Biochemist: The target is a PilZ domain-containing protein from Zooshikella, and the binder is an antibody Fv.
Target sequence: MNDRRKEQRISIAQPLEVYDVHTEHKLGSLVDLSYSGFMLLTTQSISPSRIFQCRLHLTDVPKEERTLNLGVECLWATPSNAPTLFWAGFHIIDISESAQSALEQFIDAHSEAYQTSESNS
Starting heavy and light chains, each numbered straight through from its first residue: VH: QVQLVQSGAEVKKPGASVKVSCRASGYTVAGHQNSWVRQAPGQGLEWMGWIWALYDIIDYSQKLQGRVTMTTDTSTNTVYMELRTLQSDDTAVYYCARNPLPPFSSPGPEGMDVWGQGTTVTVSS VL: DVVMTQSPLSLPVTLGQPASISCRSSQSLLQPNGNTSLNWFQQGPGQSPRRLIYKVSDRTSGVPDRFSGSGSGTDFTLKISRVEAEDVGVYYCMQDSHSPSTFGGGTKVEIK

Backbone model:
């Protein structure tokens, strides 16, 4: 089902960074990724509801599709159990069709069973 | 499906070092925090630290700072813990454990969900 | 560091009866987003620890529903609604809300 694909997440096995397009600073390091959102490890606490224009550089996809431009909204942030670091969850709210296709291709190529959420049955 | 298999028991003399291995299957060790916890005979659990190799982040307990080193080998999907300058009170069972990533729907740290079988280290003169 | 205090240290129980274990923290475990990272582990005789409960009240997959967790702030409880023989062992609480993670001292559960 579409909702099950949307909830399907992959954990990251190689370093992938997300940059804030406006400031050109690293927003955070990618921890997991799905068709509709991602979780970052950040050095700053990000306020929920903040919106970012982001750039994500993928690996293992054709070069012309490796750079994704995304509009995202921060849904939550919480201190991690790593000192001075936070987990922050983001919802993708703006993405081109070509970027969406590249994102889905990347996820499908790296799909393994991700630890299920409590709502998965 | 997710498993952690540790190296065998070790007997050491004071002043020596020990390096315990923890081989993972069912997940990529570099992409998770992996903790080490020890338990002296008849005692409780003591957190030693964790490593999150993908991000080059390591956090050691203050008590062990300077004597402990945690590393990973991505080619074998293995985490290592080395404890140096062993004393008799380092006699313990040493466990590796995975810290899961929180699900997106329920943010926040979750405790170690998969544990290795333990490695007994005995330090005696 | 956050100090975690368990009581009782030893808990003799009768098969089929309820049991309760208390865990208190030296500071609030409530995080800014409203979550509380308080875990319960069981260690059977000669076994590795296994996680029973995380985030105060969530059961790990495969843990029987006779185990339940509750509490908030600094006070937390693990309950076993009907003790079975396999429930013997030592129970530990652990907090992850503050760095570093810290364990309680343990509660030994044994059958009378």
């Amino acid at each position: 089902m579409n909702d099950r694909r949307k909830e399907q997440r992959i954990s990251i096995a190689q370093p992938l960074e997300v940059y804030d397009v406006h400031t050109e600073h690293k927003l955070g390091s990618l921890v997991d990724l799905s068709y509709s959102g991602f979780m970052l490890l950040t050095t700053q606490s990000i306020s929920p509801s903040r919106i970012f224009q982001c750039r994500l550089h993928l690996t293992d996809v054709p070069k012309e599709e490796r750079t994704l431009n995304l509009g995202v909204e921060c849904l939550w942030a919480t201190p991690s159990n790593a000192p001075t670091l936070f987990w922050a969850g983001f919802h993708i709210i703006d993405i081109s069709e070509s970027a969406q296709s590249a994102l889905e291709q990347f996820i499908d190529a790296h799909s393994e069973a991700y630890q299920t959420s409590e709502s998965n049955s | 499906q997710v498993q952690l298999v540790q190296s065998g028991a070790e007997v050491k003399k004071p002043g020596a070092s020990v390096k315990v291995s923890c081989r993972a299957s069912g997940y990529t060790v570099a992409g998770h925090q992996n903790s080490w916890v020890r338990q002296a005979p008849g005692q409780g659990l003591e957190w030693m630290g964790w490593i999150w190799a993908l991000y080059d982040i390591i956090d050691y307990s203050q008590k062990l700072q300077g004597r402990v080193t945690m590393t990973t080998d991505t080619s074998t999907n293995t985490v290592y813990m080395e404890l140096r300058t062993l004393q008799s009170d380092d006699t313990a069972v040493y466990y590796c454990a995975r810290n899961p990533l929180p699900p997106f729907s329920s943010p926040g740290p979750e405790g170690m969900d998969v544990w290795g079988q333990g490695t007994t280290v005995t330090v005696s003169s | 560091d956050v100090v975690m205090t368990q009581s009782p240290l030893s808990l003799p129980v009768t098969l089929g009866q309820p049991a309760s274990i208390s865990c208190r923290s030296s500071q609030s475990l409530l995080q800014p987003n409203g979550n509380t990272s308080l875990n319960w582990f069981q260690q059977g005789p000669g076994q590795s620890p296994r996680r029973l409960i995380y985030k105060v009240s969530d059961r790990t997959s495969g843990v029987p529903d006779r185990f339940s967790g509750s509490g908030s702030g600094t006070d937390f409880t693990l309950k076993i609604s009907r003790v079975e023989a396999e429930d013997v062992g030592v129970y530990y609480c652990m907090q992850d809300s503050h760095s570093p993670s810290t364990f309680g001292g343990g509660t030994k559960v044994e059958i009378k």
The structures here are modelled, and whether each change strengthens or weakens binding is likewise a computed prediction that no measurement has confirmed. The first replacement is heavy p.Gly31Thr, in CDR-H1. How does it fare against the starting design?

Structural biologist: It scores above the start and becomes the incumbent. Heavy Gly31 has no side chain to offer and only grazes the target's Ile12, whereas Thr31 rests against the target's Ala13. A likely reason is that the small added side chain fills some space there. The gain isn't free of losses: heavy Leu101 leaves the target's Val31, heavy Pro109 leaves Trp87, and the backbone hydrogen bond from heavy Phe104 to Trp76 disappears.

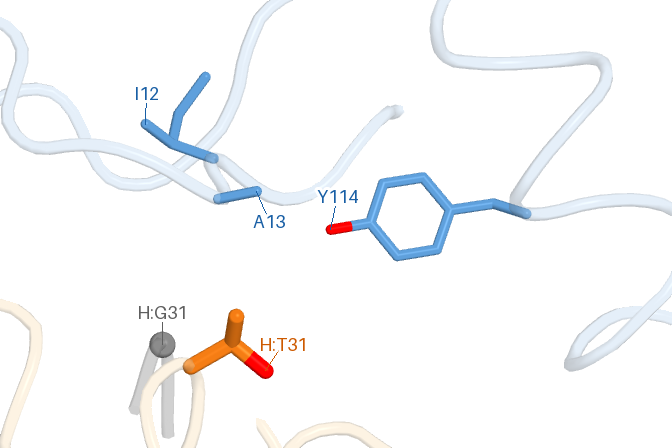
Heavy p.Gly31Thr beside target residues Ile12, Ala13 and Tyr114, with the old side chain in gray, the new one in orange and the target in blue. Each close-up shows one of several predicted models, with close polar atoms joined by dashes; the description keeps to bonds found in a majority of the models.

Biochemist: With Thr31 in place, take heavy p.Pro103Thr, in CDR-H3.

Structural biologist: This replacement is expected to enhance affinity, so the incumbent now carries Thr31 and Thr103. The residue itself does little in either form: proline brushes the target's Met39, and threonine brushes Met39 and Asp32. The larger differences come from a small shift of the whole binder. Heavy Trp50 reaches the target's Pro83, heavy Tyr55 reaches Pro15, and the heavy Arg98 side chain bonds to the backbone of Gln115. In exchange, Tyr55 leaves Leu41 and Phe104 leaves Trp76. Perhaps the loop settles differently without proline's rigid ring, though the contacts can't prove it.

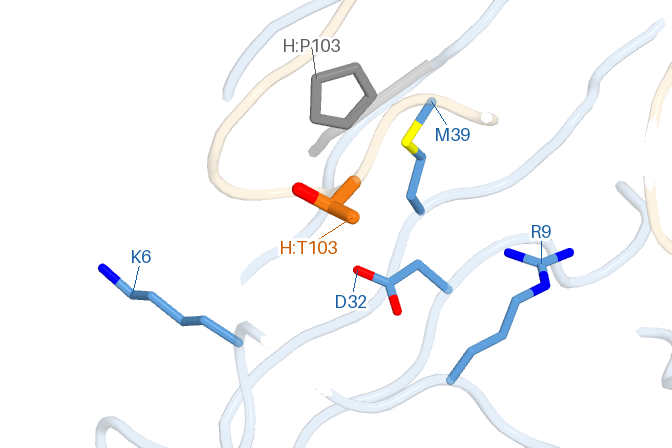
Heavy p.Pro103Thr, drawn with target residues Lys6, Arg9, Asp32 and Met39.

Biochemist: Further along the same loop is heavy p.Met112Ile.

Structural biologist: That design scores level with the incumbent, which stays. Neither methionine nor isoleucine holds any lasting contact with the target, and swapping one greasy side chain for another of similar size probably changes little. Elsewhere, heavy Phe104 gains the target's Gly37 while heavy Trp50 loses Pro83.

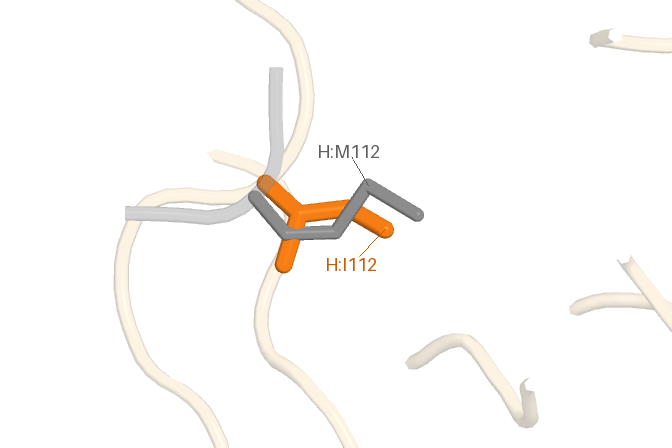
Heavy p.Met112Ile, with no target residue close enough to be drawn.

Biochemist: What does a negative charge do in CDR-H3, with heavy p.Ser105Asp?

Structural biologist: It is expected to reduce affinity, and the incumbent is kept. Neither serine nor aspartate touches the target steadily, so the cause isn't visible at the position itself. Around it, the bond from heavy Arg98 to the Gln115 backbone is lost, along with Leu101 against the target's Arg9 and Trp50 against Pro83. Thr31 gains Ala13 and Phe104 gains Arg9. These contacts record a rearrangement without explaining the result.

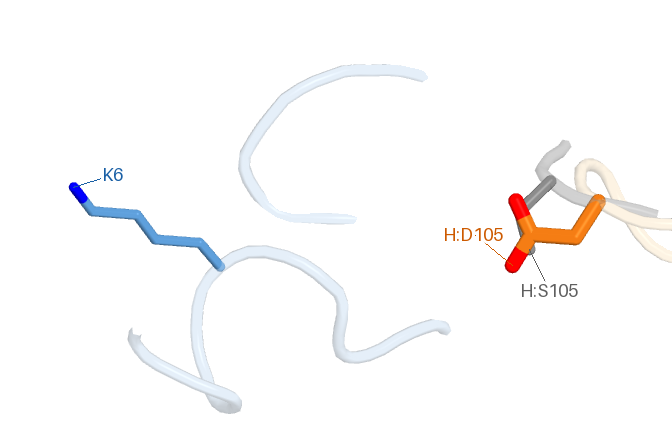
Heavy p.Ser105Asp, shown with target residue Lys6.

Biochemist: Next come three replacements at once: heavy p.Ile57Tyr/p.Ser105Leu/p.Gly108Arg, the first in CDR-H2 and the others in CDR-H3.

Structural biologist: The trio scores far below the incumbent and is dropped. Tyr57 keeps the target's Ala82 and adds Leu85. Leu105 touches nothing lasting, as serine did, and position 108 trades a glancing touch on Trp87 for one on Thr78. The binder shifts, and heavy Trp50 and Asp59 both leave Pro83 while Tyr55 leaves Pro15. A light-chain gain, Ser99 bonding to the backbone of Asn81, doesn't make up for it. Bulk or charge at any of the three sites could be to blame; this design can't say which.

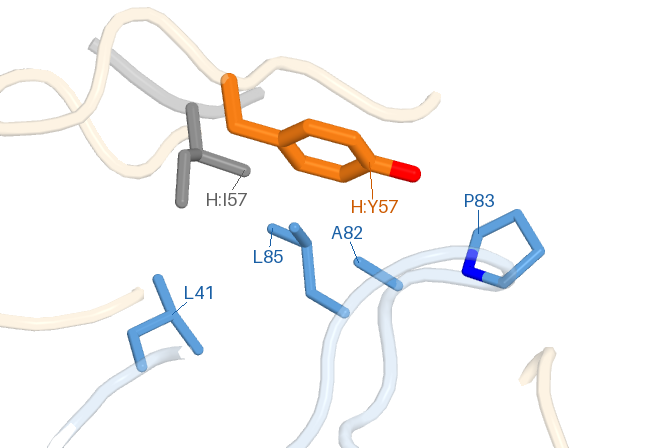
Heavy p.Ile57Tyr from the triple replacement, near target residues Leu41, Ala82, Pro83 and Leu85.

Biochemist: Back in CDR-H1, how about heavy p.His32Phe?

Structural biologist: No real change is predicted, so the incumbent stands. Histidine makes a hydrogen bond to the target's Tyr114; phenylalanine gives that up but lies against the same tyrosine. One aromatic ring replaces another, and the ring contact plausibly makes up for the lost bond. Trp50 again loses Pro83, here without a penalty.

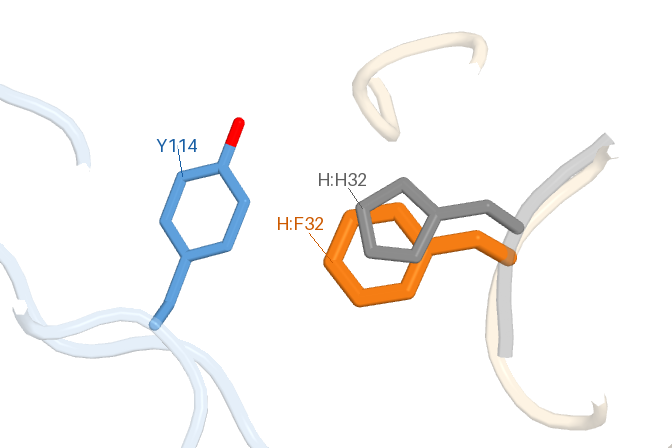
Heavy p.His32Phe facing target residue Tyr114.

Biochemist: And heavy p.Asp113His, near the end of CDR-H3?

Structural biologist: This one is expected to hurt, and it isn't carried forward. Asp113 sits against the target's Ser117 and bonds to it through its own backbone. His113 merely skims Ser117 and Glu118. Neighbouring Val114 also leaves Ser117, and the Arg98 bond to the Gln115 backbone goes too. The bulkier histidine may disturb the fit along this edge of the target.

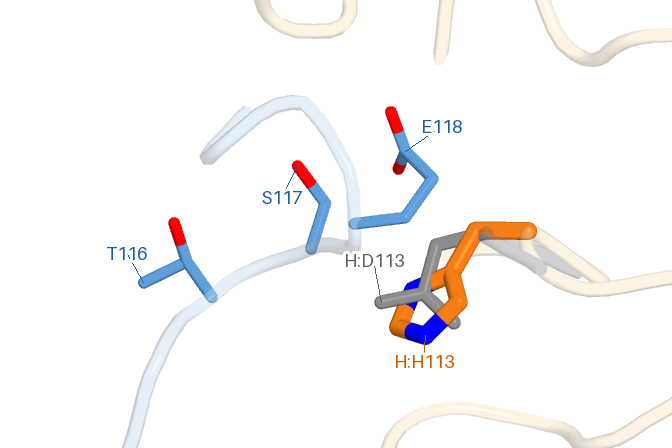
Heavy p.Asp113His, with target residues Thr116, Ser117 and Glu118.

Biochemist: Position 31 comes up again, as heavy p.Thr31Ser.

Structural biologist: The two designs score about the same, and the incumbent keeps its threonine. In the current pose Thr31 has no lasting contact, while Ser31 lightly touches the target's Ser11 and Ile12. Both are small and carry a hydroxyl, which probably explains why they are interchangeable. Heavy Pro100 gains Tyr114 and heavy Glu110 gains a salt bridge with the target's Arg9, yet neither lifts the prediction.

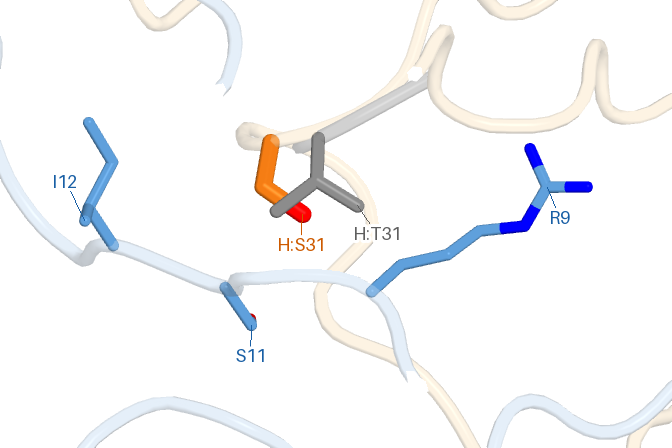
Heavy p.Thr31Ser, alongside target residues Arg9, Ser11 and Ile12.

Biochemist: In CDR-H2, consider heavy p.Trp52Ile.

Structural biologist: A large drop is predicted, and the incumbent remains. Trp52 lies across the target's Leu41 and Trp87; Ile52 reaches only Leu85. The binder shifts, costing Trp50 and Asp59 their contact with Pro83 and Arg98 its bond to the Gln115 backbone. New contacts from Ile57 to Leu85, Leu101 to Val31 and Phe104 to Trp76 don't compensate. Isoleucine is greasy too, so the likely shortfall is the size of tryptophan's broad aromatic surface.

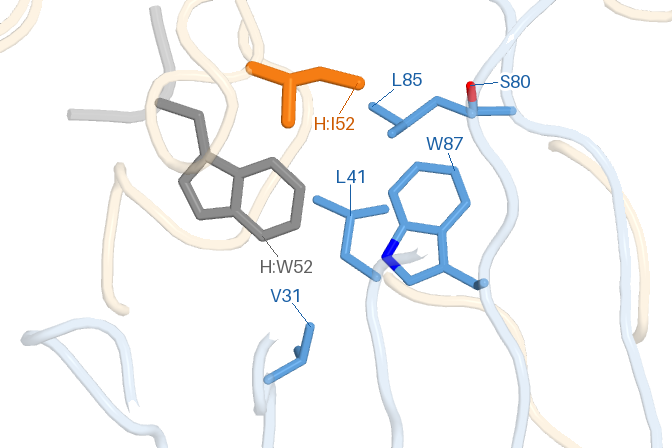
Heavy p.Trp52Ile, among target residues Val31, Leu41, Ser80, Leu85 and Trp87.

Biochemist: Another group spans both chains: heavy p.Leu54Met/p.Gly108Lys, in CDR-H2 and CDR-H3, with light p.Thr60Val, in CDR-L2.

Structural biologist: Together they score far below the incumbent and go no further. Met54 keeps leucine's contacts with the target's Ile12, Gln14 and Pro15 and even adds Ala13, so its own contacts show no fault. Lys108 only brushes Thr78 and Trp87, and light Val60 loses a faint touch on Ser117. With the shifted pose, Tyr55 leaves Pro15 and Arg98 loses its bond to the Gln115 backbone. This is the second poor group with a positive charge at heavy 108, which invites suspicion, but neither group isolates it.

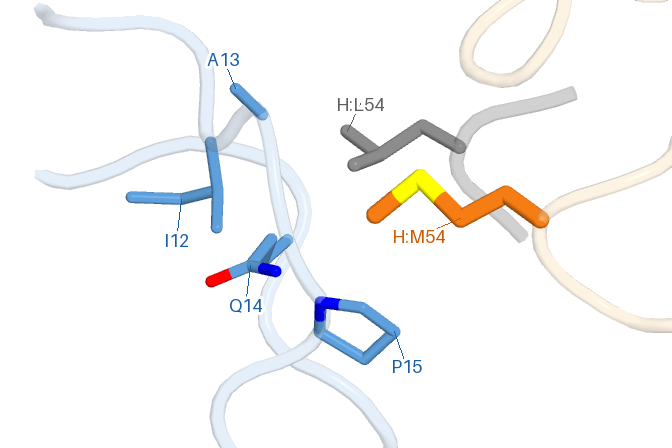
Heavy p.Leu54Met from the triple replacement, with target residues Ile12, Ala13, Gln14 and Pro15.

Biochemist: Then heavy p.Phe104Ile, in the middle of CDR-H3.

Structural biologist: It scores on a par with the incumbent, which is retained. Phe104 sits among the target's Phe38, Leu75, Gly89 and Phe90. Ile104 keeps Phe38 but otherwise turns to Asp32, Gly37 and Met39. Both make the same backbone hydrogen bond to Asp32. This pocket seems to accept a greasy side chain with or without an aromatic ring.

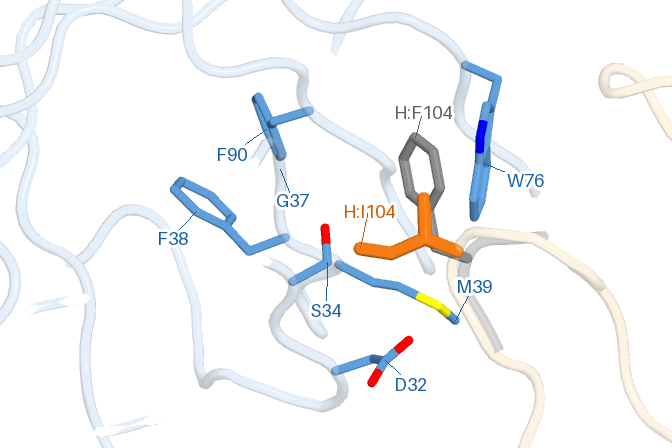
Heavy p.Phe104Ile, surrounded by target residues Asp32, Ser34, Gly37, Phe38, Met39, Trp76 and Phe90.

Biochemist: What about heavy p.Tyr55Asn, in CDR-H2?

Structural biologist: Affinity is expected to fall, so tyrosine stays in the incumbent. Tyr55 rests on the target's Pro15 and Ser29, and its side chain bonds to the backbone of Leu30. Asn55 bonds to Ser29 instead and lies near Leu41 and Leu85. The binder adopts a different pose, so the contacts can't be matched one for one. Still, a small polar side chain offers less surface than tyrosine, a plausible part of the loss.

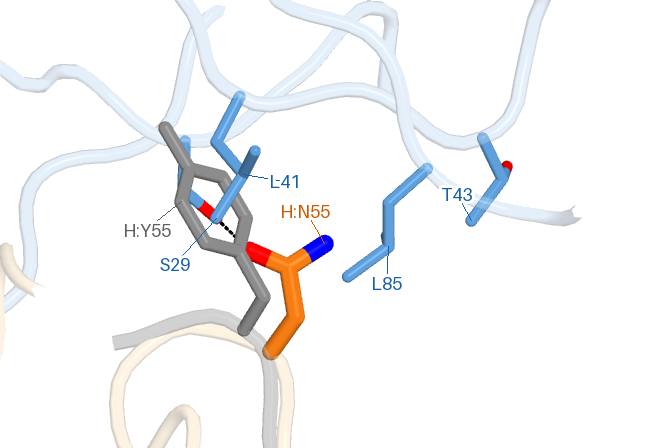
Heavy p.Tyr55Asn, with the old binder laid onto the new pose, and target residues Ser29, Leu41, Thr43 and Leu85.

Biochemist: Now heavy p.Ala30Arg/p.Pro102Phe, in CDR-H1 and CDR-H3, together with light p.Asn33Ala, in CDR-L1.

Structural biologist: This combination is expected to enhance affinity, and all three replacements join Thr31 and Thr103 in the incumbent. Ala30 touches nothing steadily, while the Arg30 side chain bonds to the backbone of the target's Ala13. Phe102 keeps proline's contacts with Met39 and Trp87 and adds Val31, as a larger aromatic group might. Light Ala33 still rests on Trp76 and Thr78, just as asparagine does. Trp50 loses Pro83 and Trp52 loses Trp87, without spoiling the result. Arg30 and Phe102 show the clearer new contacts, but the three are never tested apart.

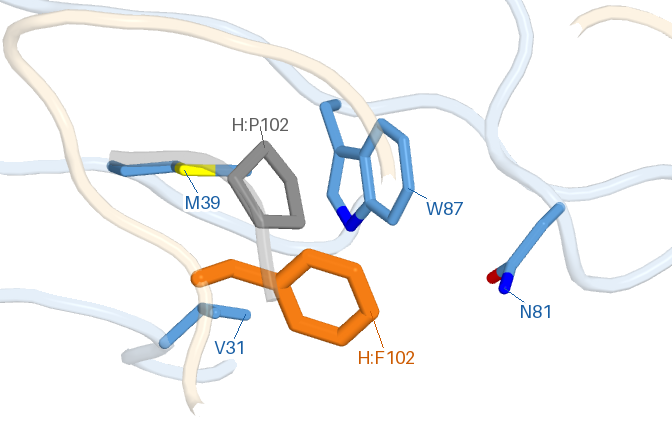
Heavy p.Pro102Phe from the triple replacement, near target residues Val31, Met39, Asn81 and Trp87.

Biochemist: And on that background, heavy p.Arg98Tyr, at the start of CDR-H3?

Structural biologist: It scores far below the incumbent, so arginine stays. Arg98 lies against the target's Tyr114; Tyr98 has no lasting contact at all. As the pose shifts, His32, Pro100 and Leu101 all let go of Tyr114 as well. Tyrosine lacks arginine's positive charge and long flexible chain, which may be why it can't fill the role.

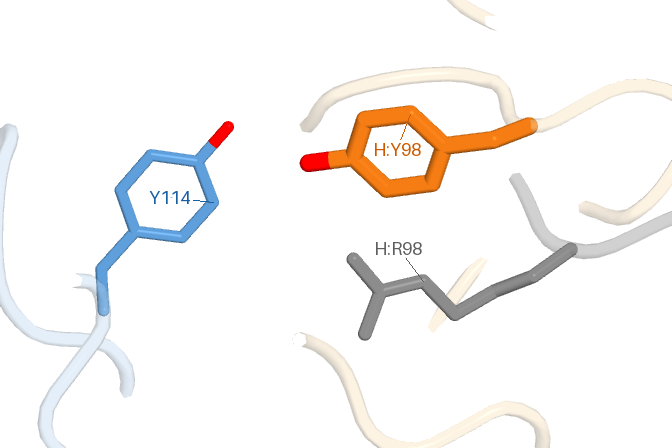
Heavy p.Arg98Tyr, with target residue Tyr114.

Biochemist: Which design finishes best?

Structural biologist: The incumbent does, with heavy p.Ala30Arg/p.Gly31Thr/p.Pro102Phe/p.Pro103Thr and light p.Asn33Ala. It is predicted to be a large improvement on the start.
Final heavy and light chains: VH: QVQLVQSGAEVKKPGASVKVSCRASGYTVRTHQNSWVRQAPGQGLEWMGWIWALYDIIDYSQKLQGRVTMTTDTSTNTVYMELRTLQSDDTAVYYCARNPLFTFSSPGPEGMDVWGQGTTVTVSS VL: DVVMTQSPLSLPVTLGQPASISCRSSQSLLQPAGNTSLNWFQQGPGQSPRRLIYKVSDRTSGVPDRFSGSGSGTDFTLKISRVEAEDVGVYYCMQDSHSPSTFGGGTKVEIK

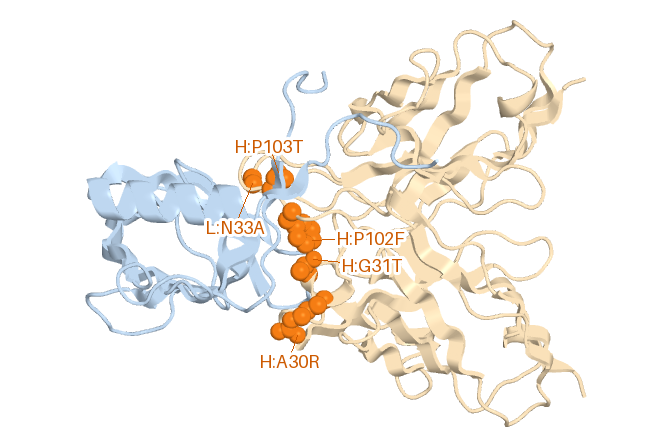
The whole final complex, with the target in pale blue, the binder in pale orange and the side chains that differ from the start as orange spheres.

Biochemist: So what does this target want from a binder?

Structural biologist: The predictions favor a heavy chain that covers the target's greasy strands and also holds Tyr114. Heavy 52 wants tryptophan's breadth, since isoleucine costs a lot. Heavy 55 wants tyrosine rather than asparagine, and heavy 98 wants arginine rather than tyrosine. Heavy 104 needs a greasy side chain, either phenylalanine or isoleucine, and heavy 32 does equally well with histidine or phenylalanine against Tyr114.

At heavy 31, a small hydroxyl side chain suits: threonine improves on glycine, and serine matches it. Threonine is also favored over proline at heavy 103. Arginine at heavy 30, phenylalanine at heavy 102 and alanine at light 33 are favored only as a set.

As for what to avoid, aspartate at heavy 105 and histidine at heavy 113 are both expected to hurt. Positive charge at heavy 108 is suspect but unproven, and the replacements tried at heavy 54, heavy 57 and light 60 can't be judged apart from their partners. Heavy 112 tolerates isoleucine. Finally, don't read too much into a single contact: Trp50 loses Pro83 in designs that score below, level with and above the incumbent.